The target is a DUF3088 domain-containing protein from Pseudodesulfovibrio.

Target sequence: MKDILFLLRGDFTKDTIGPFYCPDCIALEGILSYFPELREKINVVYVDYDQPRKALVDVLGEENQSCPALVLANPAQAGGLGITVKKSQFRSFLDDQKDILHYLHQIHGTSRAAS

Starting nanobody, numbered sequentially along the chain: QVQLQQSGGGLVQAGGSLRLSCAASGRLDSLYVIGWFRQAPGKEREFVGGISFILEETTYADSVRGRFTISRDDAKATVYLQMNSLKPEDTAVYYCATPRDGSFKIREGSDYIWGQGTQVTVSS

Structure prediction before any mutation:
Amino acid sequence: MKDILFLLRGDFTKDTIGPFYCPDCIALEGILSYFPELREKINVVYVDYDQPRKALVDVLGEENQSCPALVLANPAQAGGLGITVKKSQFRSFLDDQKDILHYLHQIHGTSRAAS
Amino acid sequence: QVQLQQSGGGLVQAGGSLRLSCAASGRLDSLYVIGWFRQAPGKEREFVGGISFILEETTYADSVRGRFTISRDDAKATVYLQMNSLKPEDTAVYYCATPRDGSFKIREGSDYIWGQGTQVTVSS
């Protein structure tokens, strides 16, 4: 089973105002652009802005619908990386964009952010 | 929109086997889940089984568990329903379906994209 990376789809509107993009998701899109082979190693799933975000609800429950989110197939791989692993009723996940980027660097060999 | 094209089916004696096919017009992993349903004459459509491609799970109704198996062929974008030990009460039109709303699970009351249906008749 592969990790699942949830991202907000392209640009979107809020209450007929927009267009907007998700600032935290755009960094993940950038990494996917630099490392397109990553799309073969993890499942990248785009959801629309409006809630309920049914794919996220199916995996993480109604209380965990933020994007970006990385649902971990093997939570043990996140151990010792200094990142915050959250638990829903059934799945472990990361919901911090910087933690997700760090995980992808350590596990899949993507570049790390310059400080 | 994805389209679901069904094939297989037919007439078979009780105890026999059939394999139904459900071919998608796109990649299976972009559909997330496909479910199988059936409708016997005079009855409501009922869930038979489903496969989640993202969650890598299969589920089955109690009435078919152990007799029916769902499998996939990603190269052909096709899901199969292998039906073994068929009984006359398995006689129905069988449908494959995928949710329109991006769900990863089959839920009662969801809005689906349906295949065209395939008749299965099991004679005693």

All structures and effects on binding described here are computed predictions, not measurements.

I54R/L55S, in CDR2, is predicted to destabilize the complex severely. The binder's Ile54 originally rests against target Ile4 and Asn43, while its Leu55 grazes Met1, Val59 and Arg91. The candidate has no reliable pose, plausibly because charged and polar side chains suit this largely nonpolar patch poorly.

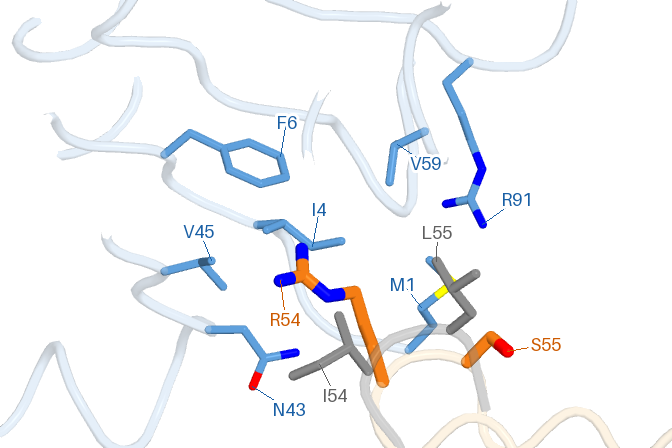
I54R/L55S overlaid on the earlier pose near target Met1, Ile4, Asn43 and Val59, with old side chains gray, new ones orange and target residues blue. These views use one predicted model apiece and draw its polar contacts as dashes; some don't hold up in repeat predictions, and the text doesn't count them.

S30P leaves predicted affinity essentially unchanged. Neither serine nor proline at this CDR1 position makes a lasting target contact, and the starting design stays in place.

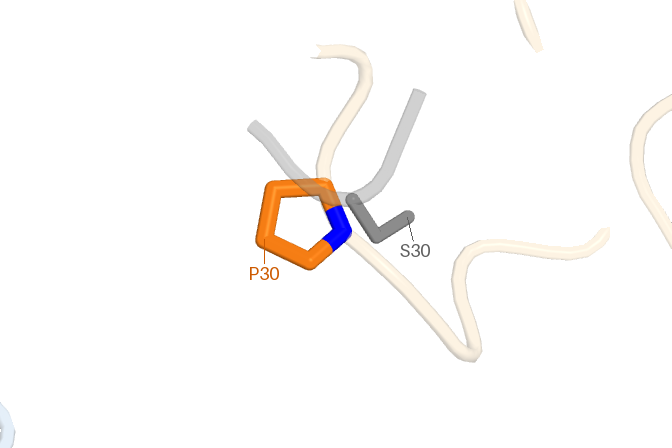
S30P, with no target residue close enough to draw.

D101I/G102K, in CDR3, is computed to be strongly unfavorable. It removes the binder's Asp101, which packs and forms a salt bridge with target Lys54, and adds a lysine where Gly102 brushed target Ala55. No dependable pose emerges. Losing an acid and gaining a base near Lys54 may be responsible.

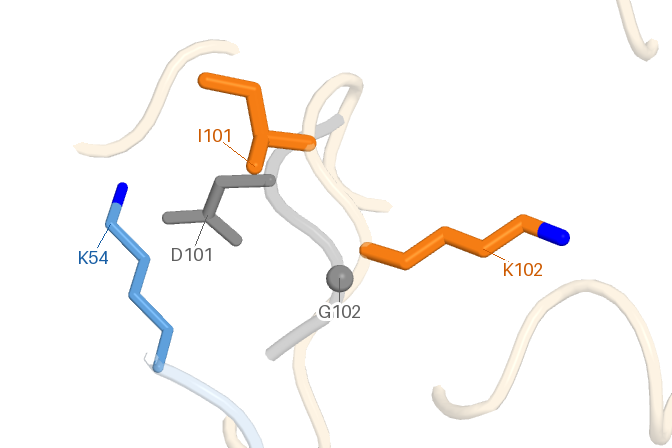
D101I/G102K beside target Lys54.

S103G/R107E is predicted to improve binding and becomes the best design so far. The binder's Arg107 paired with Asp58 on a target helix; Glu107 pairs with Lys54 instead, despite lying near the like-charged Asp58. Gly103 lightly touches both residues and Ala55. Elsewhere, binder Glu57 gains a salt bridge to target Arg91, while Asp101 loses its bridge and Phe104 stops packing against Asp58. Either mutation could account for the gain.

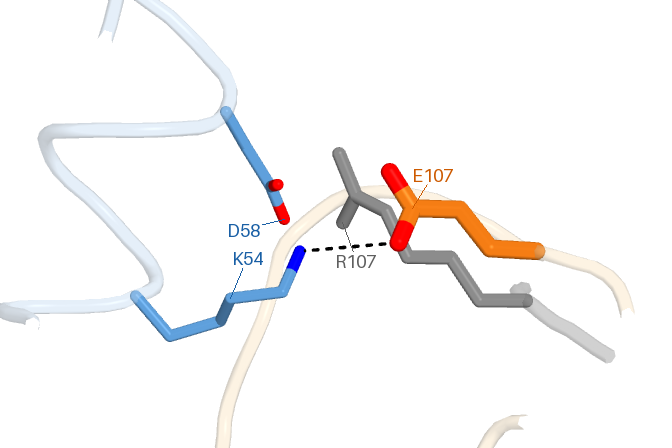
R107E with target Lys54 and Asp58.

G102R raises predicted affinity further and is carried forward. Where glycine only skimmed target Ala55, arginine reaches a salt bridge with target Asp48. That pairing seems to outweigh its closeness to the positive target Arg9.

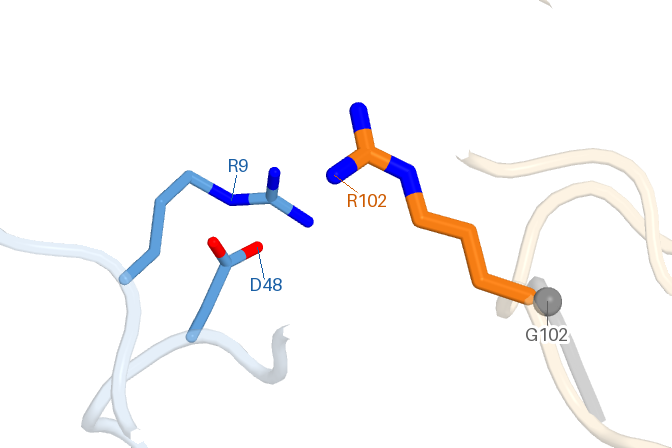
G102R with target Arg9 and Asp48.

Y32N/R102N is expected to hurt. The binder's Tyr32, in CDR1, lies against Val45 on a target strand, and asparagine loses that contact. Asn102 gives up the Asp48 bridge and only grazes target Ala55. Binder Ile54 picks up contact with Val45, apparently too little to compensate.

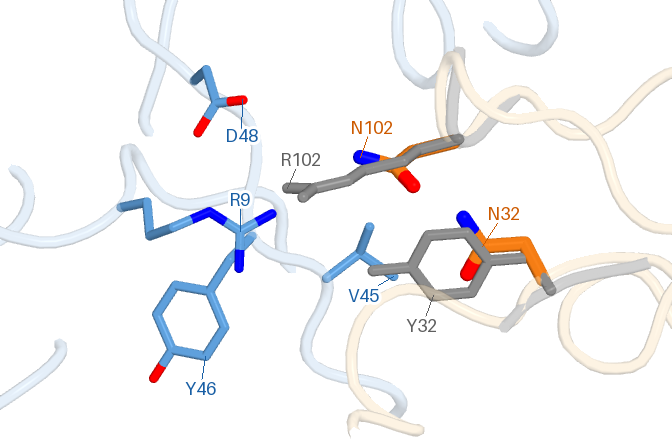
Y32N/R102N with target Arg9, Val45, Tyr46 and Asp48.

L55G/R102N is predicted to impair binding severely. It removes both the arginine that pairs with target Asp48 and the leucine that skirts target Met1, Ile4, Val59 and Arg91, and the binder's placement becomes uncertain. The previous candidate kept a pose with Asn102, so Leu55 may matter more than its light contacts suggest, perhaps by shaping CDR2.

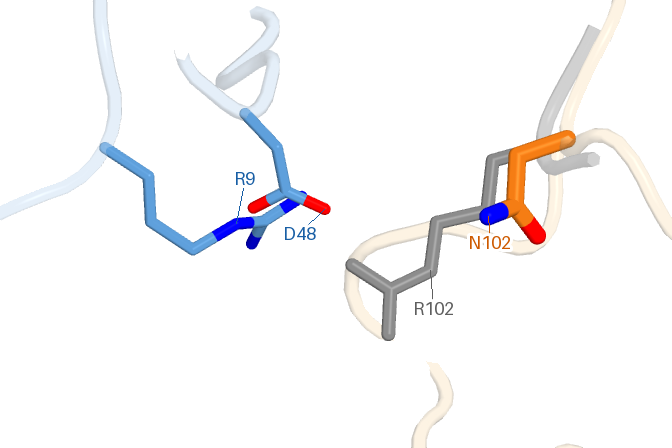
R102N with target Arg9 and Asp48.

G103E alone is computed to be highly unfavorable, leaving no trustworthy pose. The binder's Gly103 sits close to target Lys54, Ala55 and Asp58. Glutamate could crowd this helix, repel Asp58 or disfavor a loop shape that glycine allows.

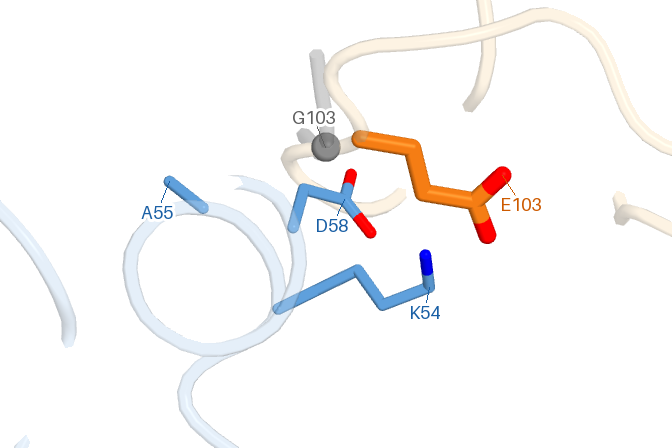
G103E overlaid on the earlier pose, with target Lys54, Ala55 and Asp58.

With Y32I/I54H, predicted affinity is far lower. Both mutations alter binder residues that cover the target's strands, Tyr32 at Val45 and Ile54 at Ile4 and Asn43. The complex has no well-defined arrangement, possibly because a shorter branched side chain and a polar ring fit that surface poorly.

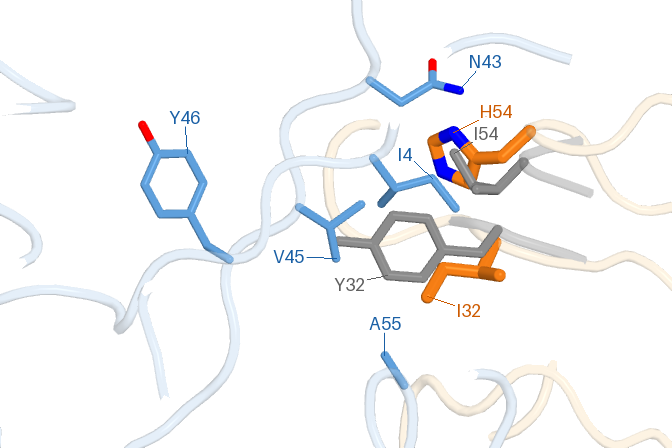
Y32I/I54H overlaid on the earlier pose, with target Ile4, Asn43, Val45 and Tyr46.

Y32L/E57Q is predicted to destabilize the complex. Leu32 still meets target Val45, but Gln57 loses what had become a faint contact with target Arg91. Binder Phe104 also comes off Val45 and onto Asp58. Keeping a nonpolar contact at position 32 is not sufficient in this pair, though the lost acid may also contribute.

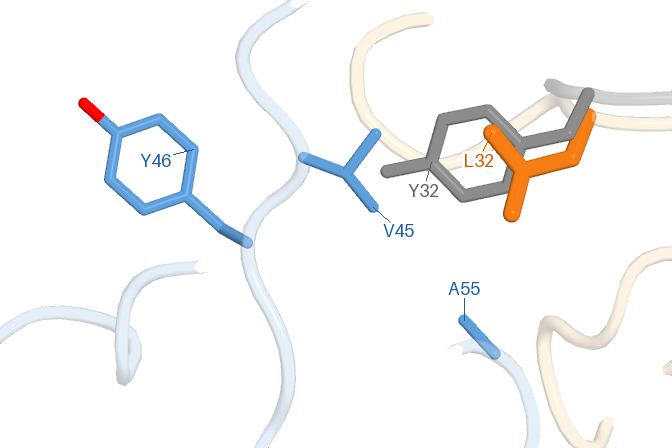
Y32L with target Val45, Tyr46 and Ala55.

Y32N/E107D is also expected to hurt. Asp107 keeps the bridge to target Lys54 and remains near Asp58, whereas Asn32 again loses target Val45. Binder Arg102 loses its Asp48 bridge, and binder Arg27 is no longer near target Arg9. With the pairing at 107 preserved, the missing tyrosine is the likelier cause.

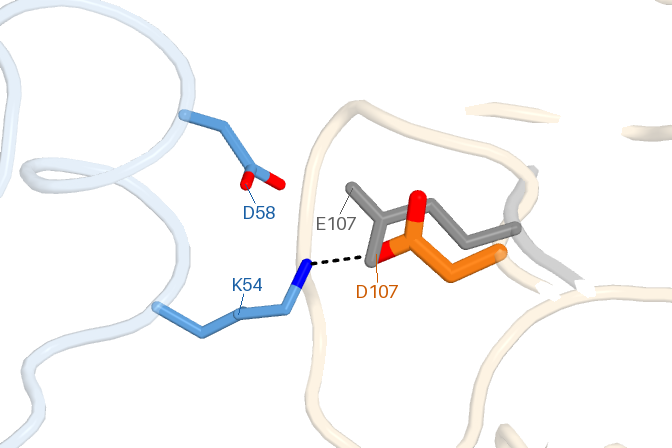
E107D with target Lys54 and Asp58.

R102E/G103Y is predicted to impair binding greatly, and no credible pose remains. An acid replaces the binder's partner for target Asp48, and a large ring replaces the glycine beside the target helix. Charge repulsion and crowding are both plausible.

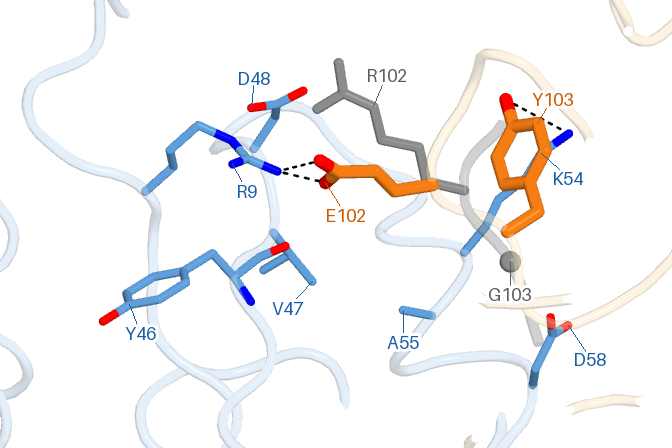
R102E/G103Y with target Arg9, Asp48, Lys54, Ala55 and Asp58.

L55W/G103W is computed to be very unfavorable. The binder's Leu55 and Gly103 touch the target only lightly, near Met1 and Ala55 respectively, yet with tryptophan at both the binder finds no convincing placement. Light contact need not mean there is room to fill.

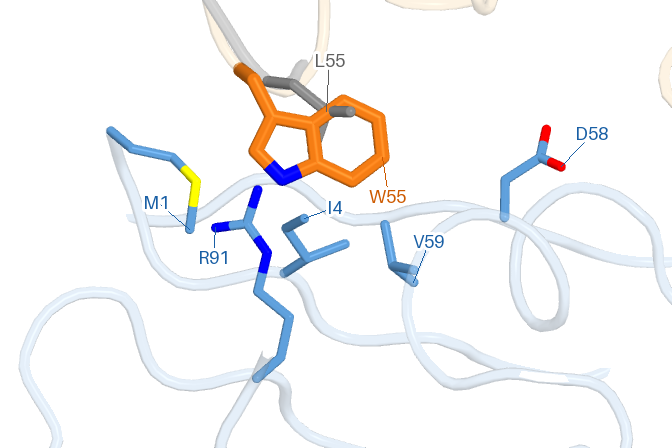
L55W overlaid on the earlier pose, with target Met1, Ile4, Asp58, Val59 and Arg91.

I54V is computed to be about neutral and is not retained. Valine keeps the packing against target Ile4 and Asn43, suggesting that a branched nonpolar side chain serves here even when one carbon shorter.

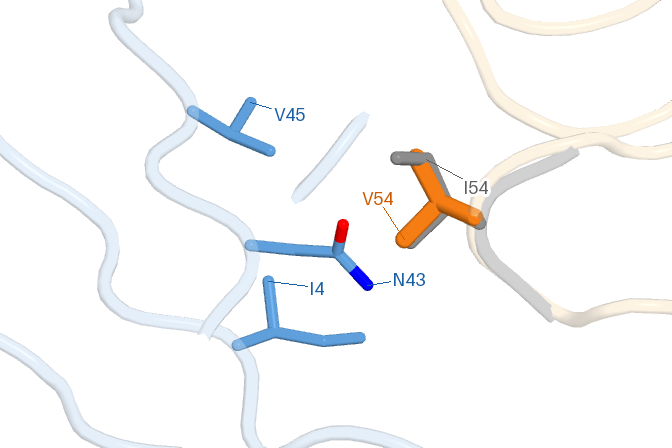
I54V with target Ile4, Asn43 and Val45.

D101V/G103Q gives a much lower predicted affinity. Gln103 now lies against target Lys54, but Val101 loses the contact that aspartate made there. The bridge from binder Arg102 to target Asp48 disappears, as does the proximity of binder Arg27 to target Arg9. CDR3 may be shifting to accommodate the glutamine.

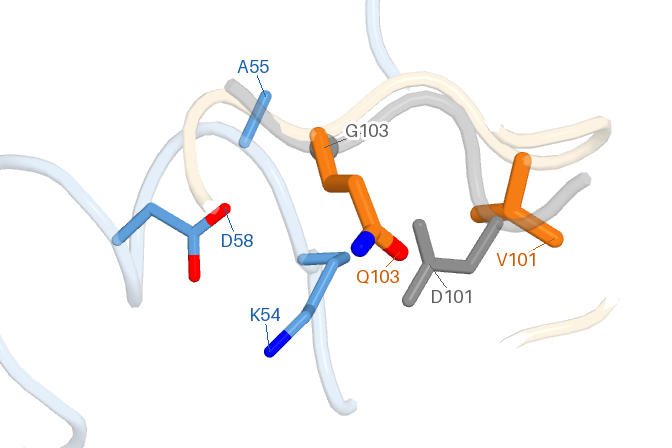
D101V/G103Q with target Lys54, Ala55 and Asp58.

S30P/F104L is predicted to stabilize the complex and becomes the best design so far. Pro30 drops a glancing contact with target Arg9. Leu104 keeps the packing on target Phe6 and Ala55 and the backbone hydrogen bond to Asp58, but gives up Val45 and Val59. Binder Ile54 now reaches Val45, and Tyr32 gains a hydrogen bond to the backbone of target Tyr46, although Arg102 loses its Asp48 bridge. The smaller leucine may let neighboring loops settle against the strands. S30P was neutral earlier, which points toward F104L, but that was in a different background.

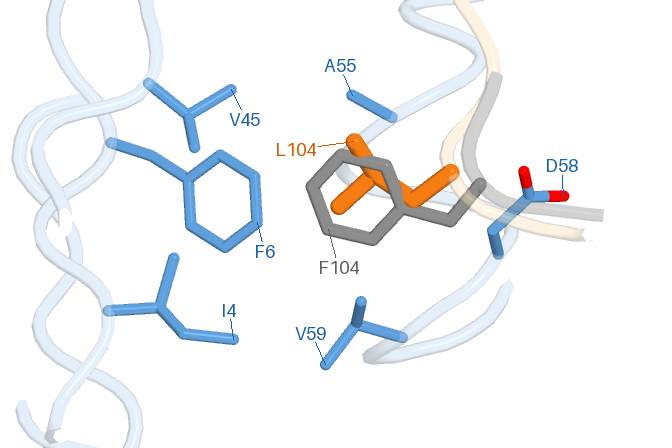
F104L with target Phe6, Val45, Ala55, Asp58 and Val59.

E56Y/K105Y is predicted to destabilize the complex greatly. Glu56 rested on target Met1; Tyr56 adds packing on Ile4 and hydrogen bonds to Asn43 and the Lys2 backbone. Lys105 packed against target Asp58 and made a backbone hydrogen bond to it; Tyr105 packs on Lys54 and hydrogen bonds to Asp58 and the Ala55 backbone. However, binder Leu104 leaves Phe6, and Glu107 moves away from Asp58 and loses its Lys54 bridge. The new contacts may come at the expense of more valuable ones.

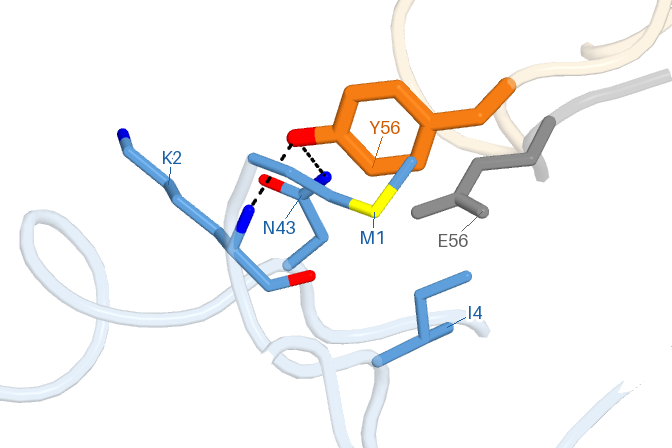
E56Y with target Met1, Lys2, Ile4 and Asn43, the old binder overlaid on the new pose.

The best design overall carries S30P/G102R/S103G/F104L/R107E. It has a confidently modelled interface and is predicted to bind far better than the starting nanobody.

Final sequence: QVQLQQSGGGLVQAGGSLRLSCAASGRLDPLYVIGWFRQAPGKEREFVGGISFILEETTYADSVRGRFTISRDDAKATVYLQMNSLKPEDTAVYYCATPRDRGLKIEEGSDYIWGQGTQVTVSS

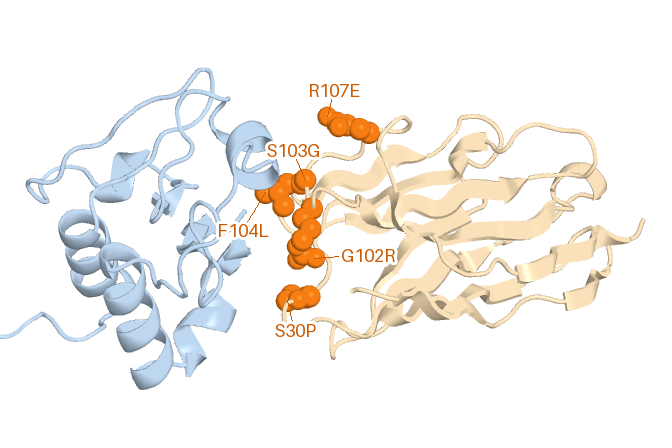
The final complex, with the target pale blue, the binder pale orange and side chains that differ from the start as orange spheres.

The predictions favor a binder that covers the target's nonpolar strand residues Ile4, Phe6 and Val45 with well-fitted side chains. That means tyrosine at 32, which also reaches the Tyr46 backbone, isoleucine or valine at 54, and leucine at 104, against Phe6 and Ala55. Nearby, the binder's Leu55 and Glu56 are best kept, though neither was changed alone.

Along the target helix, the favored arrangement is Asp101 packing on Lys54, Glu107 pairing with it, glycine at 103, and backbone hydrogen bonds from positions 104 and 105 to Asp58. Arginine is favored over glycine at 102, although its Asp48 bridge is absent from the final model. Target Arg9 pairs with binder Asp29 in that model, but binder Arg27 and Arg102 also lie near it, so some like-charge proximity appears tolerable.

The predictions argue against glutamate or other large side chains at 103, polar or charged residues at 54, replacing Tyr32 or Asp101, and adding aromatic bulk that displaces existing contacts. Apart from G103E, these warnings come from paired mutations, so the blame for any one residue remains uncertain.